User: The target is the arsenate reductase ArsC from the Terrabacteria group.

Target sequence: MKPKVAFICVHNSCRSQMAEAISKVIASDVFEAYSAGTALKPAINPSAVAVIADKYQLDMNKTQYSKLIETLPAIDIVITMGCNVSCPTLACRHREDWGLEDPTGQSLDAFEGTMNEIEAKVKNLMHRIQRQELL

Starting minibinder: QQNLTPKQQELYDEIYETEQFIAAYKYMLKKYGKNPDYESVKNAKKMLPKSKKLLKKLKKELAAA

Predicted starting complex, target first:
């Protein structure tokens, strides 16, 4: 049974949405990807939508939406997108923070940079799960 | 030289973010607009005029602040 991984940021509109999308593309055989927030914005950031569409040909507005942490199933691994995220304790077996800067309000180039950093971290997470280093 | 109140700074930040949203919606329409079934294209068509109205409102609020 694949572990469940939740990507968490405050608004669930940028970093956590991109992490869910990237994980669904490159890591679906390794873990189930979810994302959520603590204080939602009503929509996925359109710059995040654009850079994910450009790289992965994925339509995030079709496959994903902003949701609260409380709506998630039982989660094995919690990844917080930045150290300033104040997140209620979500019961899980492993927790870590990726320390990503929030690209909100910045250019598409900044979103591309964040997207590429997330991809590298997802690949590393995949390998650690496959090597049974986290659970 | 600008000595901004917290409210004025909040409005500047909202204006800048709204401008980035408008740019992203226009980008989506320009690049992907030939695919009418793409949900993000439908969303951009719906949200672009709303974002332009919001930008106008925010700029008016800033001028009055």
């Amino acid at each position: 049974m694949k572990p469940k991984v939740a990507f968490i940021c405050v608004h669930n509109s940028c970093r956590s949405q991109m992490a869910e999308a990237i994980s669904k593309v490159i890591a679906s055989d390794v873990f189930e990807a979810y994302s959520a927030g603590t204080a939602l914005k009503p929509a996925i950031n359109p710059s995040a939508v654009a850079v994910i569409a450009d790289k992965y040909q994925l339509d995030m507005n079709k496959t994903q939406y902003s949701k609260l942490i409380e709506t998630l199933p039982a989660i094995d691994i919690v990844i917080t997108m930045g150290c300033n995220v104040s997140c209620p304790t979500l019961a899980c077996r492993h927790r870590e923070d990726w320390g990503l800067e929030d690209p909100t309000g910045q250019s598409l180039d900044a979103f591309e940079g964040t997207m590429n950093e997330i991809e590298a971290k997802v690949k590393n997470l995949m390998h650690r799960i496959q090597r049974q280093e986290l659970l | 030289q600008q000595n901004l109140t917290p409210k004025q700074q909040e409005l500047y930040d909202e204006i800048y973010e709204t401008e980035q949203f408008i740019a992203a919606y226009k980008y989506m329409l320009k690049k992907y607009g030939k695919n009418p079934d793409y949900e993000s294209v439908k969303n951009a068509k719906k949200m672009l005029p709303k974002s332009k109205k919001l930008l106008k409102k925010l700029k008016k609020e800033l001028a009055a602040a």

Reply: All structures and binding outcomes here are computed predictions, and none is measured in an experiment.

User: The first step puts tryptophan in place of the binder's Tyr27 and asparagine in place of Ser40. What happens?

Reply: It comes out far behind the starting design in the prediction. Tyr27, on helix 1, lies against target Ala50, Asp54 and Leu108 and hydrogen-bonds to Asp54. Ser40, on helix 2, hydrogen-bonds to target Asp59 and Asn61. The larger replacements may crowd these sites, but the variant has no reliable placement to inspect.

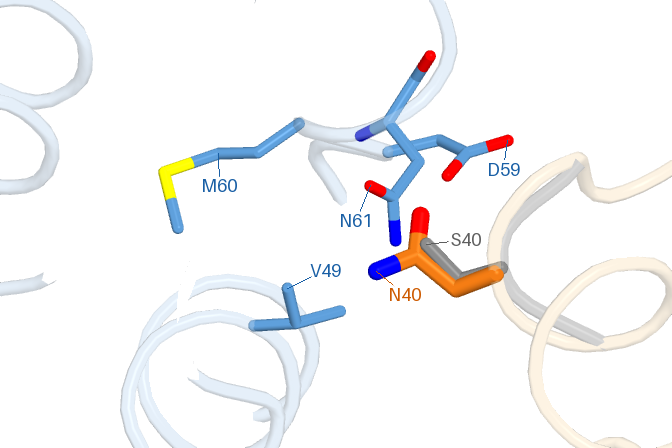
Asparagine (orange) in place of Ser40 (gray), overlaid on the earlier pose, with target Val49, Asp59 and Asn61 in blue. Each close-up shows one of several predicted models, with close polar atoms joined by dashes; a bond that most other predictions lack is treated as absent in the text.

User: What about proline in place of the binder's Tyr38, with leucine in place of Asn43?

Reply: That is far inferior to the start by the score. Tyr38, in the loop, touches target Asp59 and hydrogen-bonds to the backbone of Leu58, while Asn43, on helix 2, only grazes target Asn61. Proline could distort the loop, though the variant's docking is too uncertain to tell.

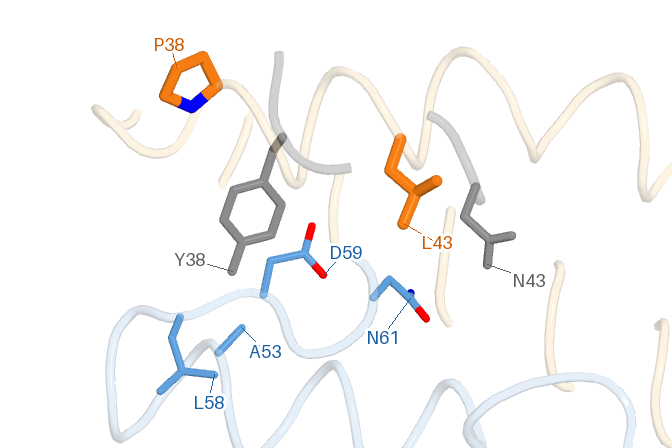
Proline in place of Tyr38 and leucine in place of Asn43, with target Leu58, Asp59 and Asn61.

User: And phenylalanine in place of Tyr38, with methionine in place of Glu39?

Reply: This is expected to be a weaker binder than the start. Phenylalanine rests on target Ala53 and Asp59 but lacks the hydroxyl to bond to Leu58. Methionine, on helix 2, keeps glutamate's backbone hydrogen bond to target Asp59 and its contacts with Asn61 and Lys62. The binder's Met28 also loses target Val49. Either replacement could be responsible.

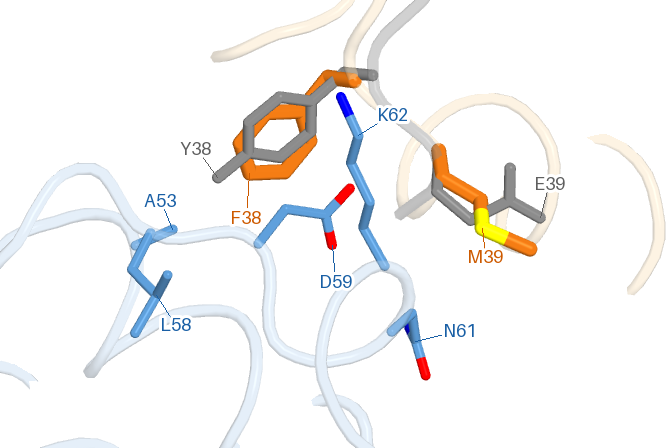
Phenylalanine in place of Tyr38 and methionine in place of Glu39, with target Ala53, Asp59 and Lys62.

User: How does the binder fare with glutamine in place of Lys31 and glycine in place of Tyr38?

Reply: It falls far behind the start in the prediction, without a dependable bound arrangement. Lys31, on helix 1, makes a salt bridge with target Asp54 that neutral glutamine cannot, and glycine removes the side chain beside target Asp59. Both losses may matter.

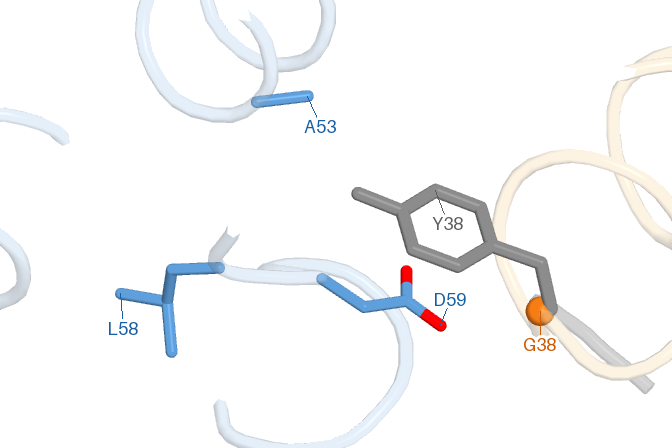
Glycine in place of Tyr38, overlaid on the earlier pose, with target Ala53, Leu58 and Asp59.

User: What of valine in place of Ala23 and isoleucine in place of Met28, both on helix 1?

Reply: The pair is superior by the score and becomes the current lead. Neither residue at position 23 steadily touches the target, and isoleucine covers target Val49 and Ala50 as methionine does. Its less flexible, branched shape may suit this hydrophobic patch, but valine could contribute indirectly.

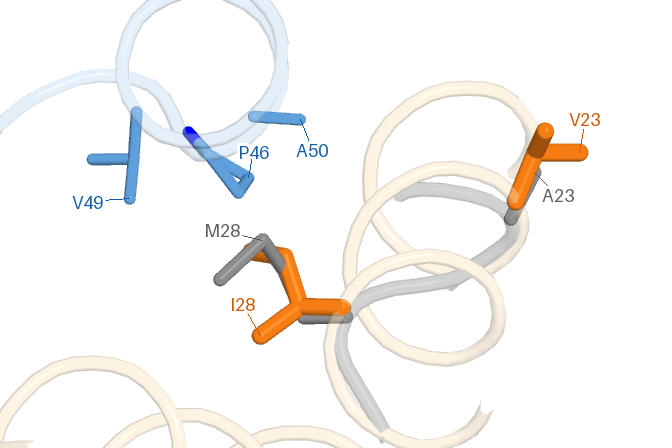
Isoleucine in place of Met28 and valine in place of Ala23, with target Pro46, Val49 and Ala50.

User: On that lead, what does phenylalanine in place of Glu39 do?

Reply: A weaker binder is expected. The contacts with target Asp59, Asn61 and Lys62 persist, but the binder's Ile28 loses target Val49, and its Tyr32 loses a hydrogen bond to the backbone of target Ala53. A bulky ring among polar neighbours may shift the binder.

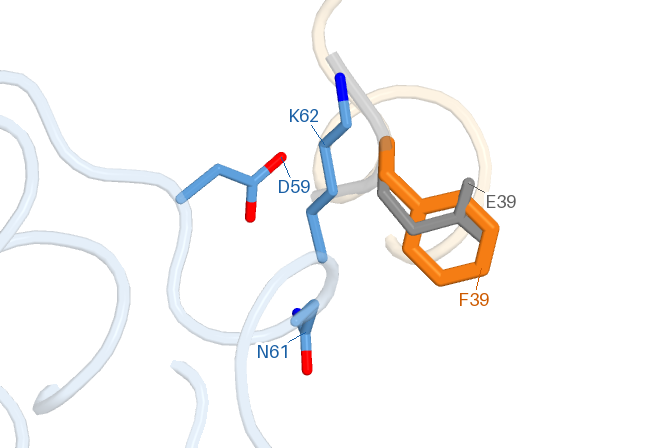
Phenylalanine in place of Glu39, with target Asp59, Asn61 and Lys62.

User: And glutamine in place of Glu17, on helix 1?

Reply: It is about level with the current lead by the score and is not kept. Glutamine retains the contact with target Gly105 but gives up the salt bridge to Lys41, suggesting that this charge pair adds little.

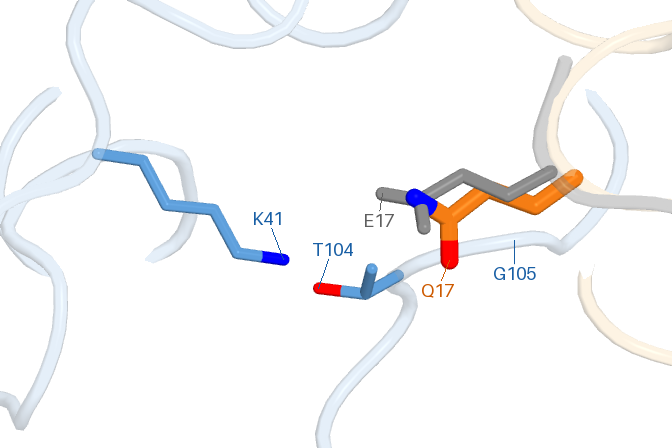
Glutamine in place of Glu17, with target Lys41, Thr104 and Gly105.

User: What about lysine in place of the binder's Glu39?

Reply: The prediction is essentially unchanged, so glutamate stays. Lysine keeps the backbone bond to target Asp59 and the contact with Asn61, losing the one with Lys62. Tolerance of a reversed charge suggests that the backbone bond matters more here than the charge's sign.

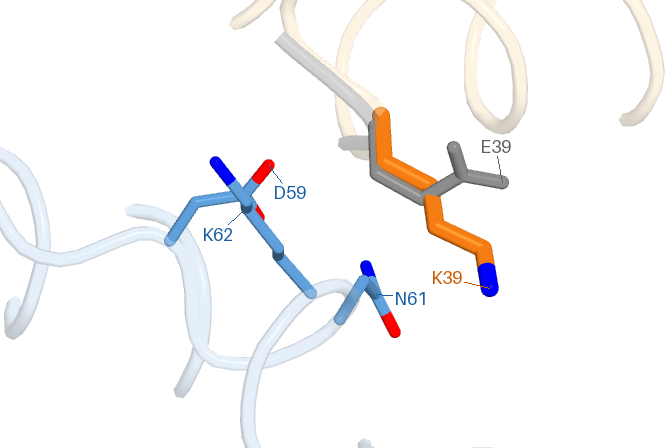
Lysine in place of Glu39, with target Asp59, Asn61 and Lys62.

User: How do tryptophan in place of Tyr27 and asparagine in place of Ser40 fare on the current lead?

Reply: They are again far inferior by the score, and the binder cannot be placed with confidence. Tyr27 and Ser40 still hydrogen-bond to target Asp54, Asp59 and Asn61 in the lead, so the same crowding may apply.

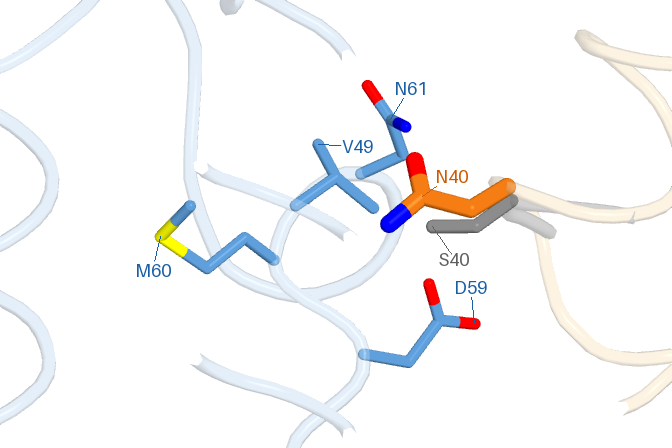
Asparagine in place of Ser40, overlaid on the earlier pose, with target Val49, Asp59 and Asn61.

User: The next step puts lysine in place of the binder's Tyr25 and tyrosine in place of Ile28. What follows?

Reply: This is expected to be a much weaker binder, and its position on the target is unresolved. In the lead, Tyr25 on helix 1 covers target Pro46, and Ile28 covers target Val49 and Ala50. A charge and a large ring may fit this nonpolar surface poorly.

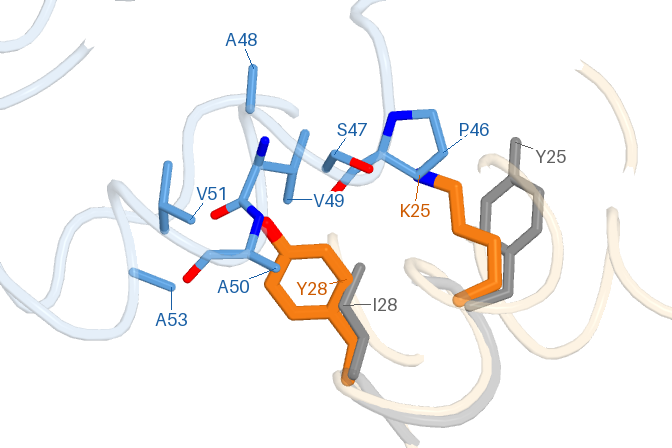
Tyrosine in place of Ile28 and lysine in place of Tyr25, overlaid on the earlier pose, with target Pro46, Val49 and Ala50.

User: And leucine in place of the binder's Glu39, with glutamate in place of Ser40?

Reply: The variant comes out far behind in the prediction, with no trustworthy docking. Both original residues hydrogen-bond to target Asp59. Glutamate at position 40 would bring bulk and a like charge close to that aspartate, a plausible cause, although leucine may share the blame.

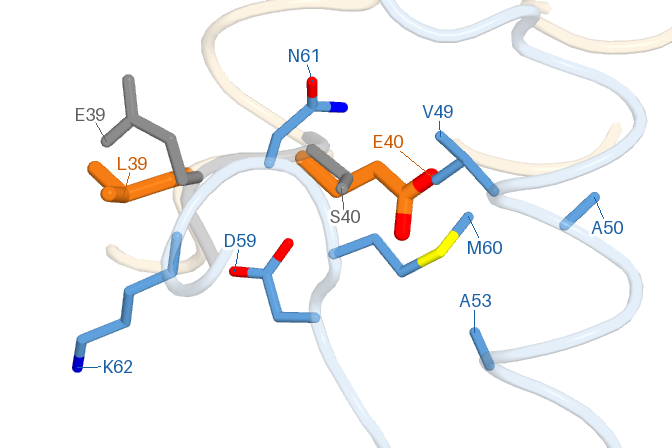
Glutamate in place of Ser40 and leucine in place of Glu39, overlaid on the earlier pose, with target Asp59, Asn61 and Lys62.

User: What does methionine in place of Ala24, on helix 1, do?

Reply: That single replacement is far inferior by the score. Alanine's methyl group sits against target Pro46 and Ser47, whereas the methionine variant finds no convincing placement. There is probably too little room for a long side chain.

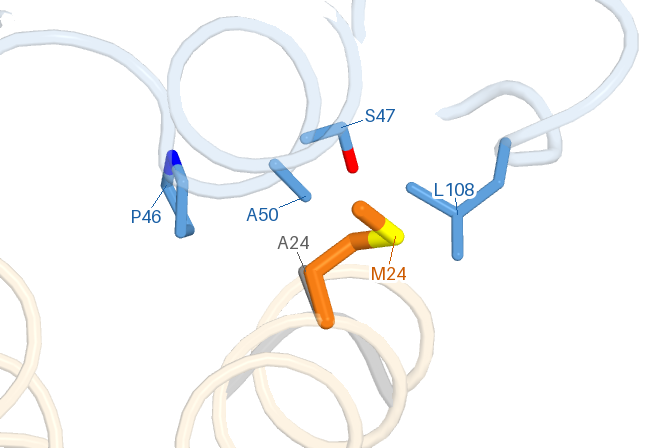
Methionine in place of Ala24, overlaid on the earlier pose, with target Pro46, Ser47 and Ala50.

User: How about aspartate in place of Phe21 and tryptophan in place of Ile28, on the same helix?

Reply: A much weaker binder is expected. Aspartate still meets target Pro46, but offers that nonpolar ring a charge instead of an aromatic face. Tryptophan adds target Ala53 to Val49 and Ala50, while the binder's Tyr32 loses its bond to the Ala53 backbone. Mismatched chemistry, crowding or both may outweigh the added contact.

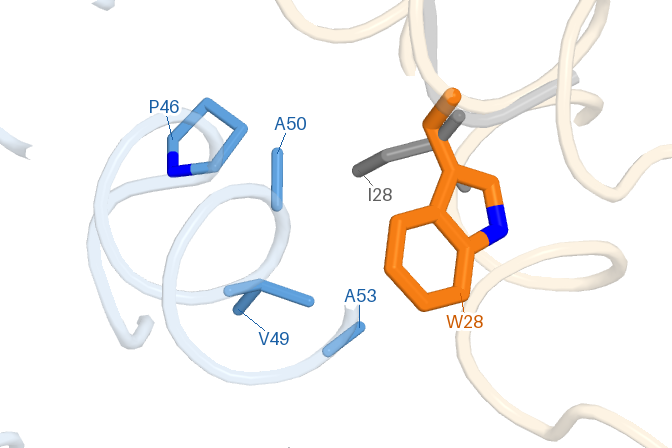
Tryptophan in place of Ile28, with target Val49, Ala50 and Ala53.

User: And methionine in place of Tyr38, in the binder's loop?

Reply: It comes out ahead in the prediction and is carried into the current lead. By this stage Tyr38 simply rests on target Asp59, without its earlier bond to Leu58, and methionine does the same. A flexible side chain may settle more easily, but the contacts do not explain the gain.

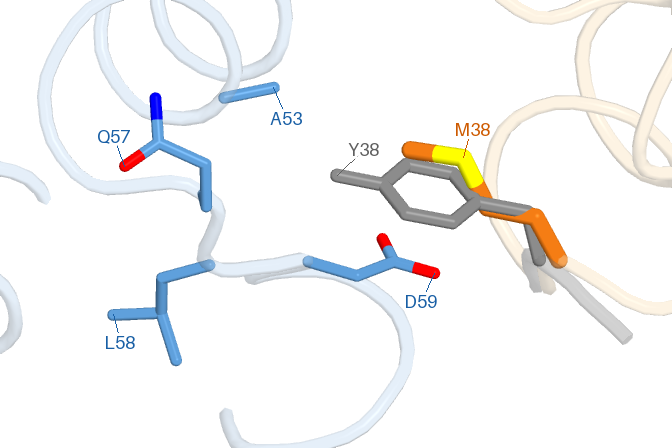
Methionine in place of Tyr38, with target Ala53, Leu58 and Asp59.

User: What happens with threonine in place of the binder's Tyr27 and serine in place of Glu39?

Reply: The result is inferior to the current lead by the score. Serine preserves glutamate's contacts, but threonine only brushes target Leu108, leaving Ala50 and Asp54. The binder's Glu17, Gln20 and Phe21 also lose interactions with target Lys41, Gly105 and Asn45, respectively. Losing tyrosine's reach seems the likelier cause, though it is not isolated.

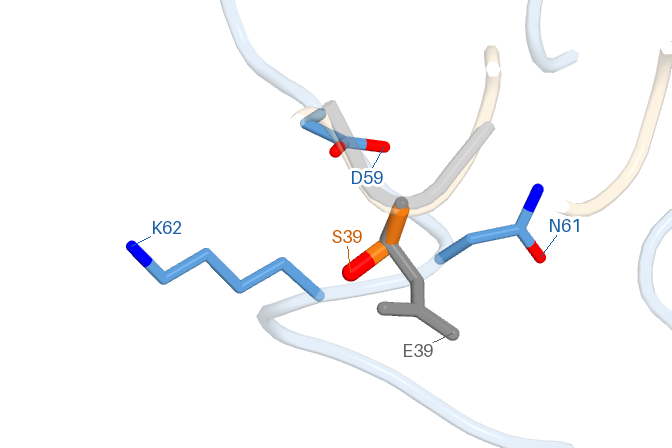
Serine in place of Glu39, with target Asp59, Asn61 and Lys62.

User: And alanine in place of the binder's Glu17, with glycine in place of Ser40?

Reply: This comes out behind in the prediction. Alanine loses the salt bridge to target Lys41 and hardly reaches Gly105. Glycine keeps the backbone bond to target Asp59 but lacks serine's side-chain bonds to Asp59 and Asn61. Since glutamine at position 17 does without the salt bridge, the missing hydroxyl is the stronger suspect.

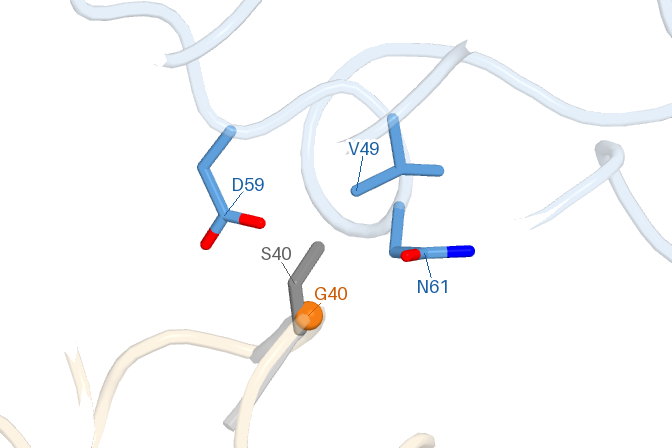
Glycine in place of Ser40, with target Val49, Asp59 and Asn61.

User: What about methionine in place of Tyr16 and serine in place of Gln20, on helix 1?

Reply: This is expected to be a stronger binder, and both replacements join the current lead. Methionine only skims target Gly105, which tyrosine lies against. Serine keeps target Gly105 but loses Gln106, and the binder's Glu17 also leaves Gly105. Less bulk might accommodate this target loop, but the contacts alone do not account for the improvement.

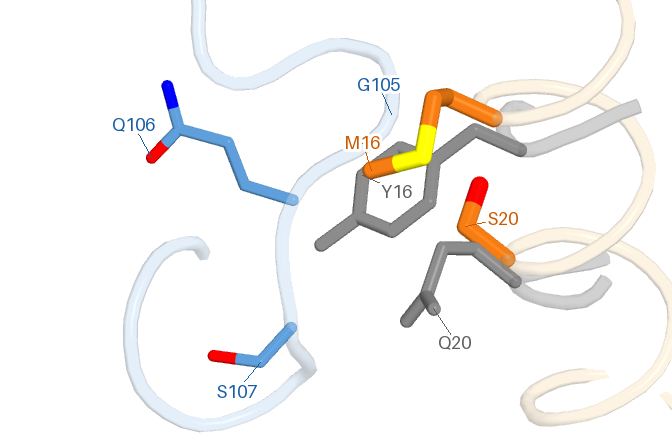
Serine in place of Gln20 and methionine in place of Tyr16, with target Gly105, Gln106 and Ser107.

User: How does the binder fare with proline in place of Glu17 and leucine in place of Tyr27?

Reply: By the score it is inferior to the current lead. Proline keeps target Thr104 and adds Gly105, but loses the Lys41 salt bridge and may strain the helix. Leucine scarcely reaches target Ala50 and Leu108 and loses Asp54. The binder's Ser20 gains a hydrogen bond to the backbone of target Gln106, while its Tyr32 loses the one to target Ala53. Either replacement could explain the decline.

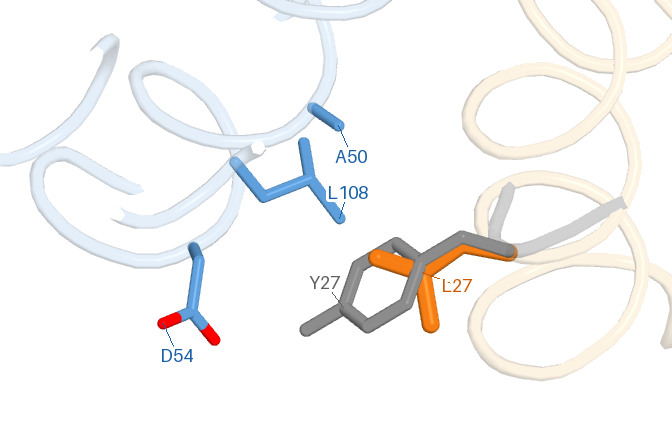
Leucine in place of Tyr27, with target Ala50, Asp54 and Leu108.

User: And tyrosine in place of the binder's Phe21, with valine in place of Tyr25?

Reply: The prediction is about even, so the current lead stands. Position 21 still touches target Asn45 and Pro46, and position 25 still touches Pro46. The binder's Ile28 now reaches that proline too, and Ser20 bonds to the backbone of target Gln106, while Tyr32 loses its bond to target Ala53. These changes may offset one another.

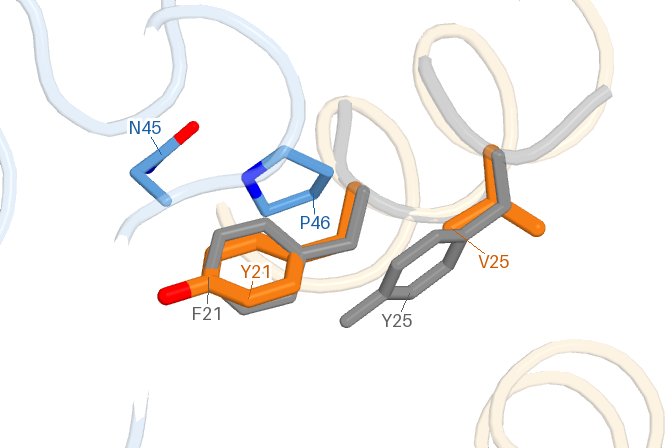
Tyrosine in place of Phe21 and valine in place of Tyr25, with target Asn45 and Pro46.

User: Which design is best overall, and what does this target want from a binder?

Reply: The best carries Met16, Ser20, Val23, Ile28 and Met38. It comes out far ahead of the start in the prediction, with a confidently modelled interface.

Its sequence: QQNLTPKQQELYDEIMETESFIVAYKYILKKYGKNPDMESVKNAKKMLPKSKKLLKKLKKELAAA

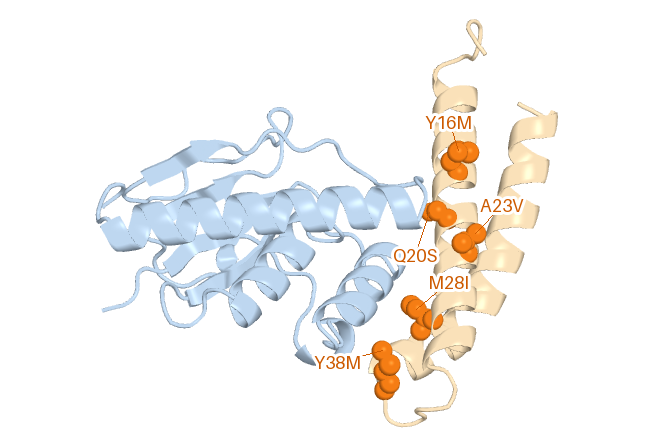
The final complex, with the target pale blue, the binder pale orange and side chains that differ from the start as orange spheres.

The predictions favor a closely fitting, largely nonpolar helix face over target Pro46, Val49 and Ala50. On the binder, that means a small alanine at 24, a medium hydrophobic residue such as isoleucine at 28, an aromatic ring at 21, and tyrosine or possibly valine at 25. Beside these, the binder's Tyr27, Lys31 and Tyr32 surround target Asp54 with hydrogen bonds and a salt bridge.

At target Asp59 and Asn61, they favor backbone bonds from binder positions 39 and 40, serine's small hydroxyl at 40, glutamate or lysine at 39, and methionine over tyrosine at 38. Near target Gly105, the binder's Met16 and Ser20 are favored as a pair, and the charge at 17 appears dispensable.

The clearest things to avoid in the binder are a long side chain at 24 and phenylalanine at 39. The predictions also disfavor large rings at 28, charges facing target Pro46, proline or glycine at 38, and replacing Tyr27 or Ser40, although these warnings rest on paired replacements.